Target, the DRBM domain of ribonuclease 3 from Dehalococcoides mccartyi: DYKSRLQELIQAQLQLTPRYRITNFSGPEHNRLFIAEVYAEDRVFAEGSGRSKKEAETNAAKVALQQFEN

Starting nanobody, numbered sequentially along the chain: EVQLVESGGGLVQPGGSLRLSCAASGVTEDFFVAGWFRQAPGKGREFVATHLSGRSSDRTNYADSVKGRFTISRDNAGNSVYLQMNSLRAEDTAVYYCLFVSTSRRRRGTIYQYWGQGTQVTVSS

Co-folded model of the target and the binder:
């Protein structure tokens, strides 16, 4: 689970806790696209999209992990 | 590009003090996290201290093993971070690494991590 992995990593390395928010959505009710941001201390780490709020958040966490796992 | 210069390590007797410094040079960024980690021989890298720059106030965090003995601080510009280490013990022997983390001003959702090369601290009689 990308959200759990991100939380473990940035708590261990930076003593931060990731938070998520939906910043946008569009499309008809049966085919919506959600955009989520993952952030900490008011700094955005990544964005992700998905067909649900949970998927968008998970994809945002995936992108953030890629930035921290260098 | 950012380059980090660490200094202040060395050999010291138990009970002594050292002050580590880490200065970022090159492109100036919003380093909202500055911190120190250490790695003892045969062990993984472990957290020592962080300084977090917030909108309303700054916060510091310390590993339990160093609380009351170590103090993290930064200069006003935020490009240097320091670790004052007092009451040093043999278990503090390690290579100490500084860390800076910034976000991009040009690309929302982009994080940059900058690690120092490490400075040796040895606490021995």
């Amino acid at each position: 689970d990308y959200k759990s992995r991100l939380q473990e990593l940035i708590q261990a390395q930076l003593q931060l806790t990731p938070r998520y928010r939906i910043t946008n959505f569009s499309g008809p009710e049966h085919n919506r696209l959600f955009i989520a941001e993952v952030y900490a201390e008011d700094r955005v780490f990544a964005e992700g999209s998905g067909r649900s709020k949970k998927e968008a958040e998970t994809n945002a966490a995936k992108v953030a992990l890629q930035q921290f796992e260098n | 590009e950012v380059q980090l210069v660490e200094s202040g390590g060395g050999l010291v007797q138990p009970g002594g003090s050292l002050r580590l410094s880490c200065a970022a040079s090159g492109v100036t960024e919003d380093f909202f996290v500055a911190g120190w980690f250490r790695q003892a021989p045969g062990k993984g890298r472990e957290f020592v201290a962080t300084h977090l720059s917030g909108r309303s106030s700054d916060r510091t965090n310390y590993a339990d093993s160093v609380k009351g003995r170590f103090t993290i601080s930064r200069d006003n510009a935020g490009n240097s971070v320091y670790l004052q280490m007092n009451s040093l013990r043999a278990e503090d022997t390690a290579v100490y690494y500084c860390l800076f983390v910034s976000t991009s001003r040009r690309r929302r959702g982009t994080i940059y991590q900058y690690w120092g090369q490490g400075t040796q601290v040895t606490v021995s009689s």

All structures and binding effects described here are computed predictions, and none has been measured.

## Round 1

Q: What does Phe32Val+Arg108Tyr+Gly109Ala do to the starting nanobody?

A: Predicted binding is reduced. In the parent, CDR1's Phe32 rests against target Arg43 and Phe45, while in CDR3 Arg108 forms a salt bridge with target Glu37 and Gly109 makes a backbone hydrogen bond to target Gln67. The variant cannot be placed reliably, so the cause is unresolved.

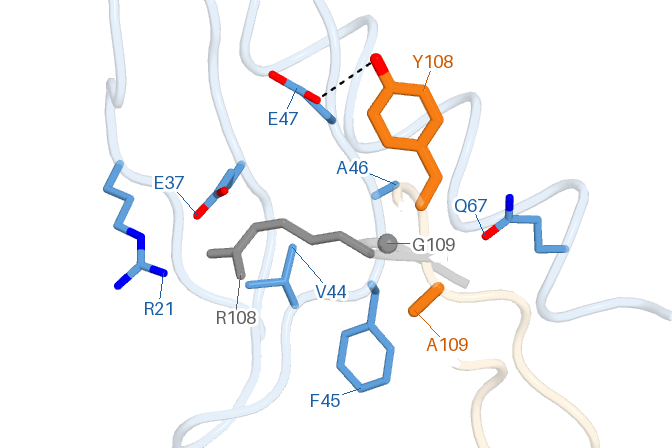
Arg108Tyr and Gly109Ala near target Glu37, Val44 and Gln67, with old side chains gray, new ones orange and target residues blue. Each close-up shows one of several predicted models, with close polar atoms joined by dashes; some don't hold up in repeat predictions, and the text doesn't count them.

## Round 2

Q: How does Leu52Pro, in CDR2, fare?

A: It is predicted to be harmful. Leu52 lies against target Leu16, and no dependable binding mode emerges with proline, which may distort the loop by restricting its backbone.

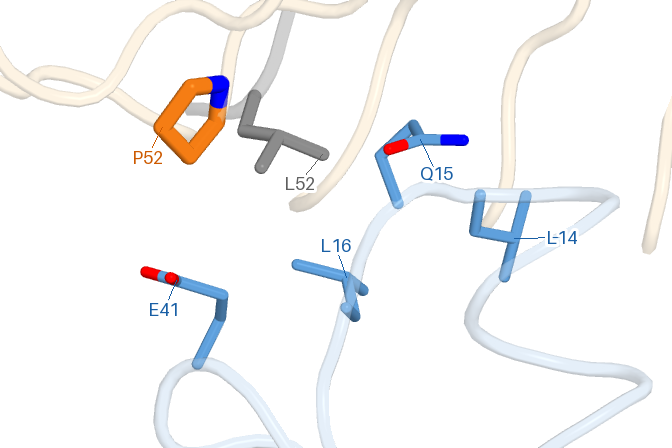
Leu52Pro beside target Leu16 and Glu41.

## Round 3

Q: What follows from Ser53Gly+Arg108Trp?

A: The variant is expected to be a weaker binder, and its placement is uncertain. Glycine may loosen CDR2 where Ser53 makes a backbone hydrogen bond to target Arg43, and tryptophan cannot supply the charge that pairs with target Glu37.

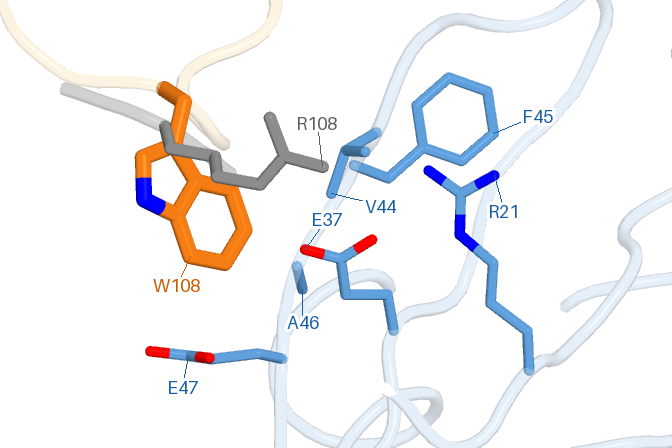
Arg108Trp near target Arg21, Glu37 and Val44.

## Round 4

Q: Does Asp30Asn+Leu52Tyr+Ile111Val change anything?

A: Predicted binding is essentially unchanged, so the parent stays. CDR1 loses the salt bridge from Asp30 to target Arg43, and CDR3's Gln113 stops packing against target Phe68. Tyr52, however, still touches target Leu16, reaches Glu41 and hydrogen-bonds to Asp42. Val111 keeps isoleucine's contacts with target Phe45, Gln67 and Phe68. Gains and losses may cancel.

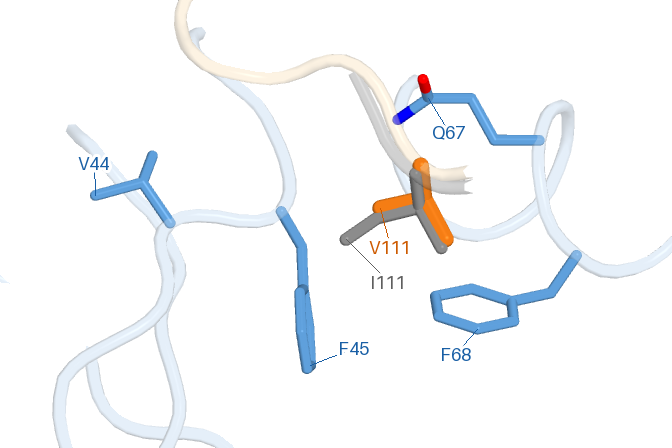
Ile111Val beside target Phe45, Gln67 and Phe68.

## Round 5

Q: What is the effect of Asp30Glu+Phe32Val+Gly109Arg?

A: The combination is predicted to be highly damaging and yields no trustworthy complex. Glu30 keeps its charge, but Val32 gives up the ring that meets target Arg43 and Phe45. Arg109 adds bulk where the backbone approaches target Gln67. Any of the three could contribute.

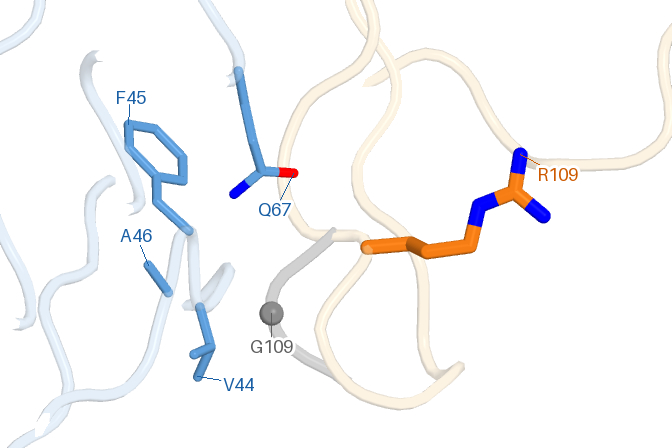
Gly109Arg, overlaid on the parent's pose, near target Phe45 and Gln67.

## Round 6

Q: How does Leu52Tyr+Leu99Glu+Ile111Tyr compare with the parent?

A: Predicted binding is reduced, and the geometry is unclear. Tyr52 was accommodated in round 4, which points tentatively to the CDR3 mutations. Glu99 brings charge to a position with no stable target contact, and Tyr111 may be too large for the site by target Phe45 and Phe68.

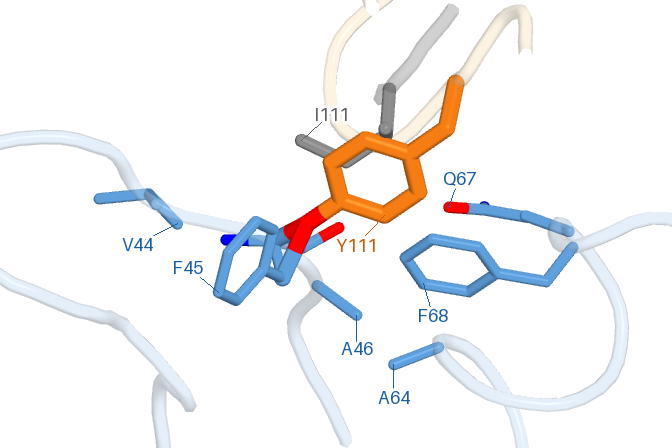
Ile111Tyr near target Phe45, Gln67 and Phe68.

## Round 7

Q: What happens with Val33Phe+Ser53Thr?

A: The pair is predicted to be advantageous and becomes the new parent. In CDR1, Phe33 meets target Leu14 as valine did, plausibly covering more of that hydrophobic side chain. Thr53 preserves the backbone hydrogen bond to target Arg43, and binder Leu99 now contacts target Gln13. The credit cannot be divided between the mutations.

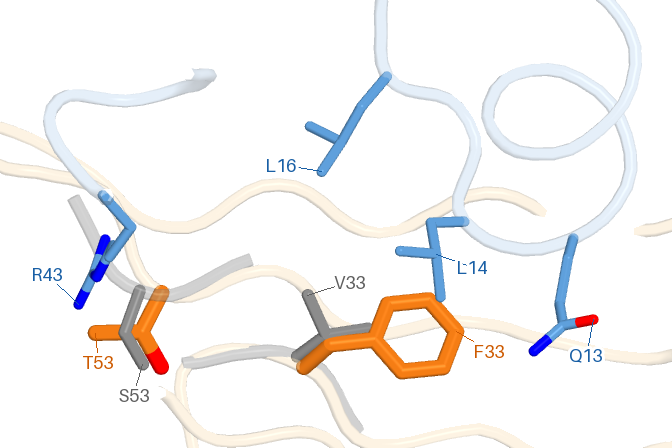
Val33Phe and Ser53Thr with target Gln13, Leu14 and Arg43.

## Round 8

Q: What comes of Phe33Val+Arg55Pro?

A: A weaker binder is expected. Val33 only grazes target Leu14. In CDR2, Pro55 loses arginine's salt bridge to target Asp42 and merely brushes Glu41. Binder Thr53 also loses its bond to target Arg43, and binder Leu99 its contact with target Gln13, suggesting that the disturbance spreads.

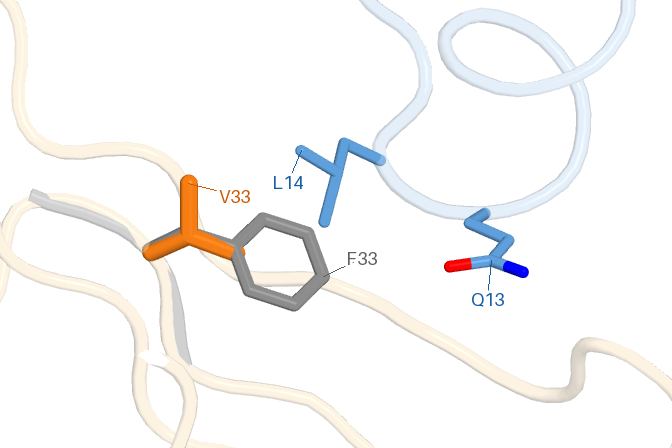
Phe33Val beside target Gln13 and Leu14.

## Round 9

Q: How does the parent respond to Phe32Tyr+Arg108Asn?

A: Predicted binding is sharply reduced, with no convincing arrangement on the target. Tyr32 adds a hydroxyl to the ring lying against target Arg43 and Phe45. Asn108 is neutral and probably too short to replace arginine at target Glu37 and Val44.

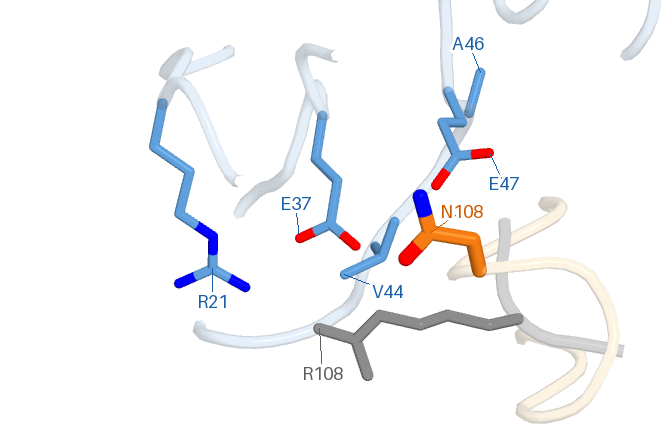
Arg108Asn, overlaid on the parent's pose, near target Glu37 and Val44.

## Round 10

Q: What about Thr53Ser+Arg108Gln+Thr110Val?

A: This set is predicted to be very harmful, and its contacts cannot be assigned. Ser53 bonded to target Arg43 in the starting design, and CDR3's Thr110 only skims the target. Losing Arg108's salt bridge to target Glu37 is therefore a plausible cause, though it is not isolated.

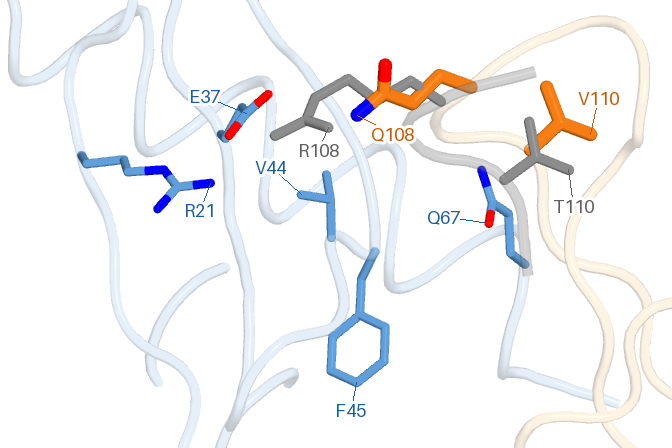
Arg108Gln and Thr110Val near target Glu37, Val44 and Gln67.

## Round 11

Q: Where does Phe33Leu+Thr50Ser+Gly109Met lead?

A: The variant is expected to be a much weaker binder and lacks a reliable pose. Leu33 removes the ring at target Leu14, and Ser50 trims a CDR2 residue lightly touching target Gln15. Met109 may crowd the backbone's approach to target Gln67, as could the alanine and arginine tried there earlier.

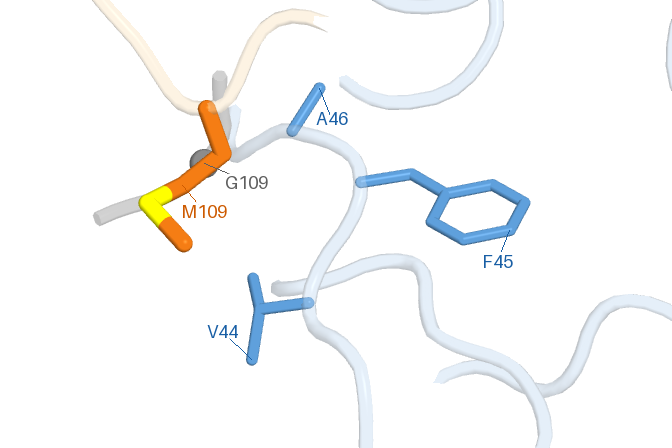
Gly109Met near target Val44, Phe45 and Ala46.

## Round 12

Q: What results from Phe32Leu+Thr53Ile+Ile111Phe?

A: Predicted binding is greatly reduced, and no clear pose is found. Binder positions 32 and 111 both contact target Phe45, so removing one ring and adding another may spoil the fit despite keeping both hydrophobic. Ile53 also replaces a hydroxyl with hydrocarbon beside target Arg43.

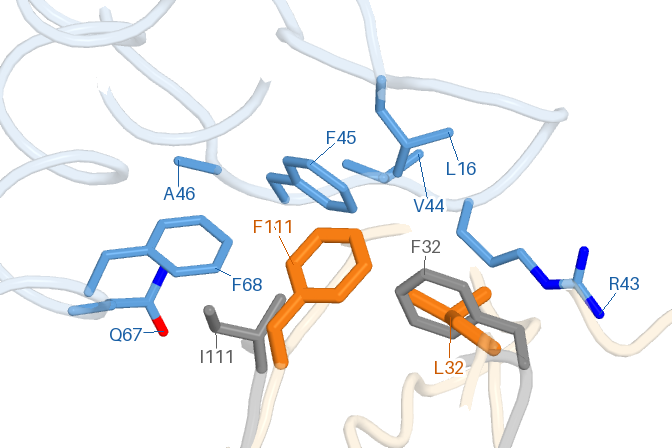
Ile111Phe and Phe32Leu, overlaid on the parent's pose, near target Arg43, Phe45 and Phe68.

## Round 13

Q: What does Leu52Ser do?

A: It is predicted to be helpful and is carried forward. Ser52 trades leucine's contact with target Leu16 for packing and a hydrogen bond with target Glu41. Neighboring Thr53 gains a further hydrogen bond to target Arg43. A small polar side chain seems to suit this charged patch.

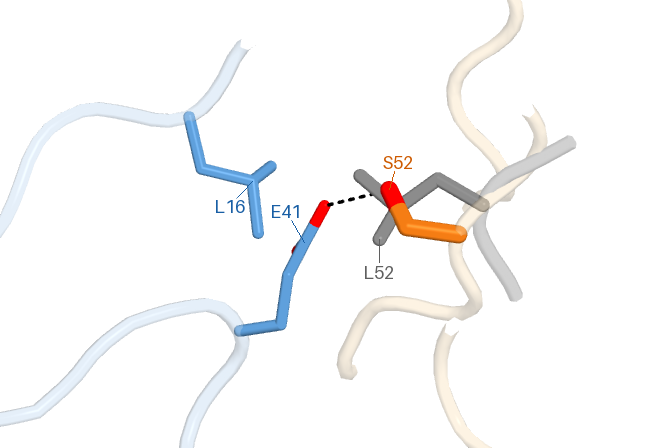
Leu52Ser with target Leu16 and Glu41.

## Round 14

Q: How does Ser52Tyr+Arg55Pro turn out?

A: The pair is predicted to be severely damaging. Tyr52 packs against target Leu16 and Glu41 and hydrogen-bonds to Asp42 and the Ala40 backbone, but serine's bond to Glu41 is gone, as is the extra bond from binder Thr53. Pro55 touches target Asp42 without a salt bridge. The new contacts apparently cannot offset these losses.

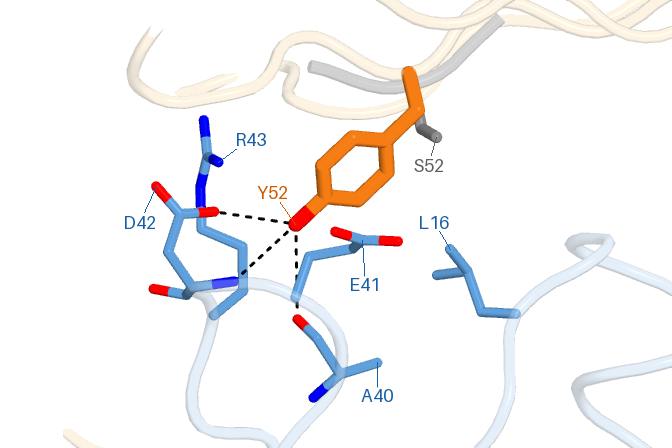
Ser52Tyr among target Leu16, Ala40, Glu41 and Asp42.

## Round 15

Q: What is the outcome of Gly54Ile+Gln113Met?

A: A far weaker binder is expected, with no credible placement. Gln113 hydrogen-bonds to target Gln13 and the Phe68 backbone, which methionine's side chain is poorly suited to do. Ile54 may also strain CDR2, where glycine sits close to target Glu41 and Arg43.

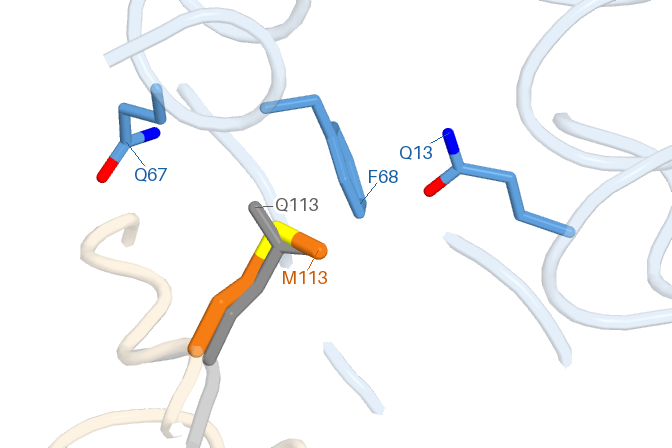
Gln113Met near target Gln13 and Phe68.

## Round 16

Q: Does Thr110Val matter on its own?

A: It is predicted to be harmless, with no clear gain, and the parent is retained. Both similarly shaped side chains make only glancing contact with target Val44, Phe45 and Gln67, so the hydroxyl appears dispensable.

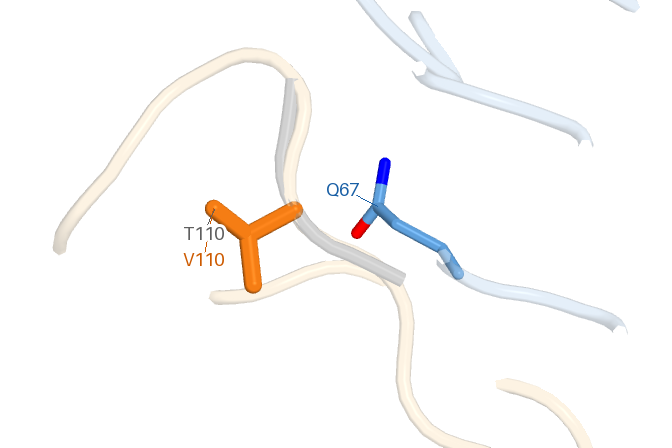
Thr110Val beside target Gln67.

## Round 17

Q: What does Ser57Gly+Thr110Val+Ile111Val bring?

A: Predicted binding is improved, and all three mutations are kept. CDR2 position 57 has no lasting target contact before or after, Val110 remains peripheral, and Val111 retains isoleucine's contacts. Elsewhere, binder Phe32 reaches target Glu41 and binder Arg55 gains a backbone hydrogen bond with target Asp42, while Thr53 loses its extra bond. The loops may settle differently, but the mutated residues' own contacts do not explain the gain.

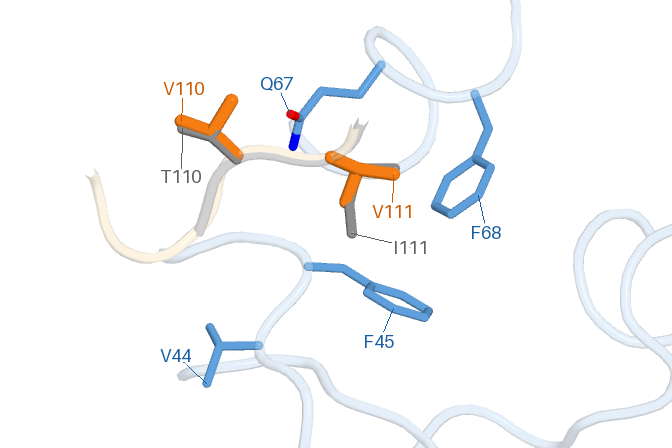
Ile111Val and Thr110Val beside target Phe45, Gln67 and Phe68.

## Round 18

Q: How does Thr50Val fare?

A: Predicted binding is reduced. Val50 still packs against target Gln15, but binder Arg59 loses contact with target Leu16 and framework Asn61 with target Gln15. Threonine's hydroxyl may help position these neighbors.

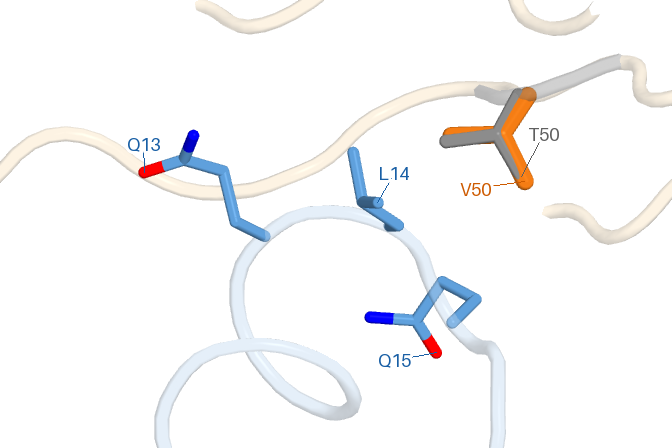
Thr50Val beside target Leu14 and Gln15.

## The resulting design

The best design comes from round 17 and carries Val33Phe+Leu52Ser+Ser53Thr+Ser57Gly+Thr110Val+Ile111Val. It is expected to be a much stronger binder than the start, though confidence in its modelled interface is moderate.

Final sequence: EVQLVESGGGLVQPGGSLRLSCAASGVTEDFFFAGWFRQAPGKGREFVATHSTGRSGDRTNYADSVKGRFTISRDNAGNSVYLQMNSLRAEDTAVYYCLFVSTSRRRRGVVYQYWGQGTQVTVSS

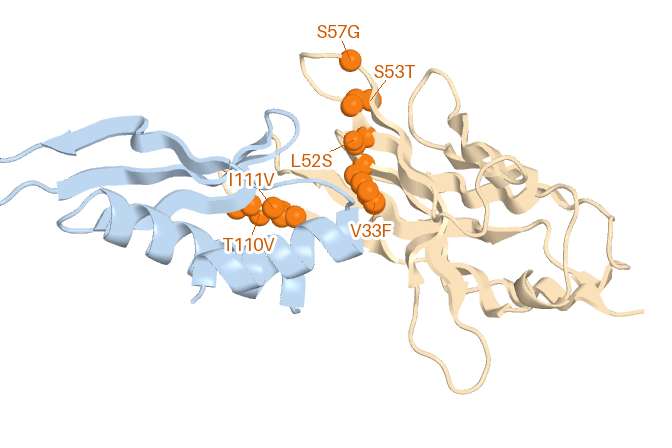
The final complex, with the target pale blue, the binder pale orange and side chains that differ from the start as orange spheres.

## What this target wants

The predictions favor hydrophobic contact with the target's strand and helices: binder Phe32 on Arg43 and Phe45, Phe33 on Leu14, and valine or isoleucine at 111 against Phe45, Gln67 and Phe68. Binder Phe37 and Leu99 add packing against target Gln13.

Around the target's Glu41, Asp42 and Arg43, they favor polar and charged partners: Ser52 and Arg59 for Glu41, Arg55 for Asp42, and Asp30 and Thr53 for Arg43. Binder Thr50 is preferred to valine beside target Gln15. In CDR3, the modelled interface pairs Arg108 with target Glu37 despite the like charge of nearby Arg21, and uses Gly109 and Gln113 to hydrogen-bond to the target's C-terminal helix. Position 110 accepts threonine or valine.

The predictions discourage proline at binder positions 52 and 55, aromatic rings at 111, any side chain at 109, and replacing Phe32 or Arg108. Apart from proline at 52, these warnings rest on combined mutations, so each individual effect remains an inference.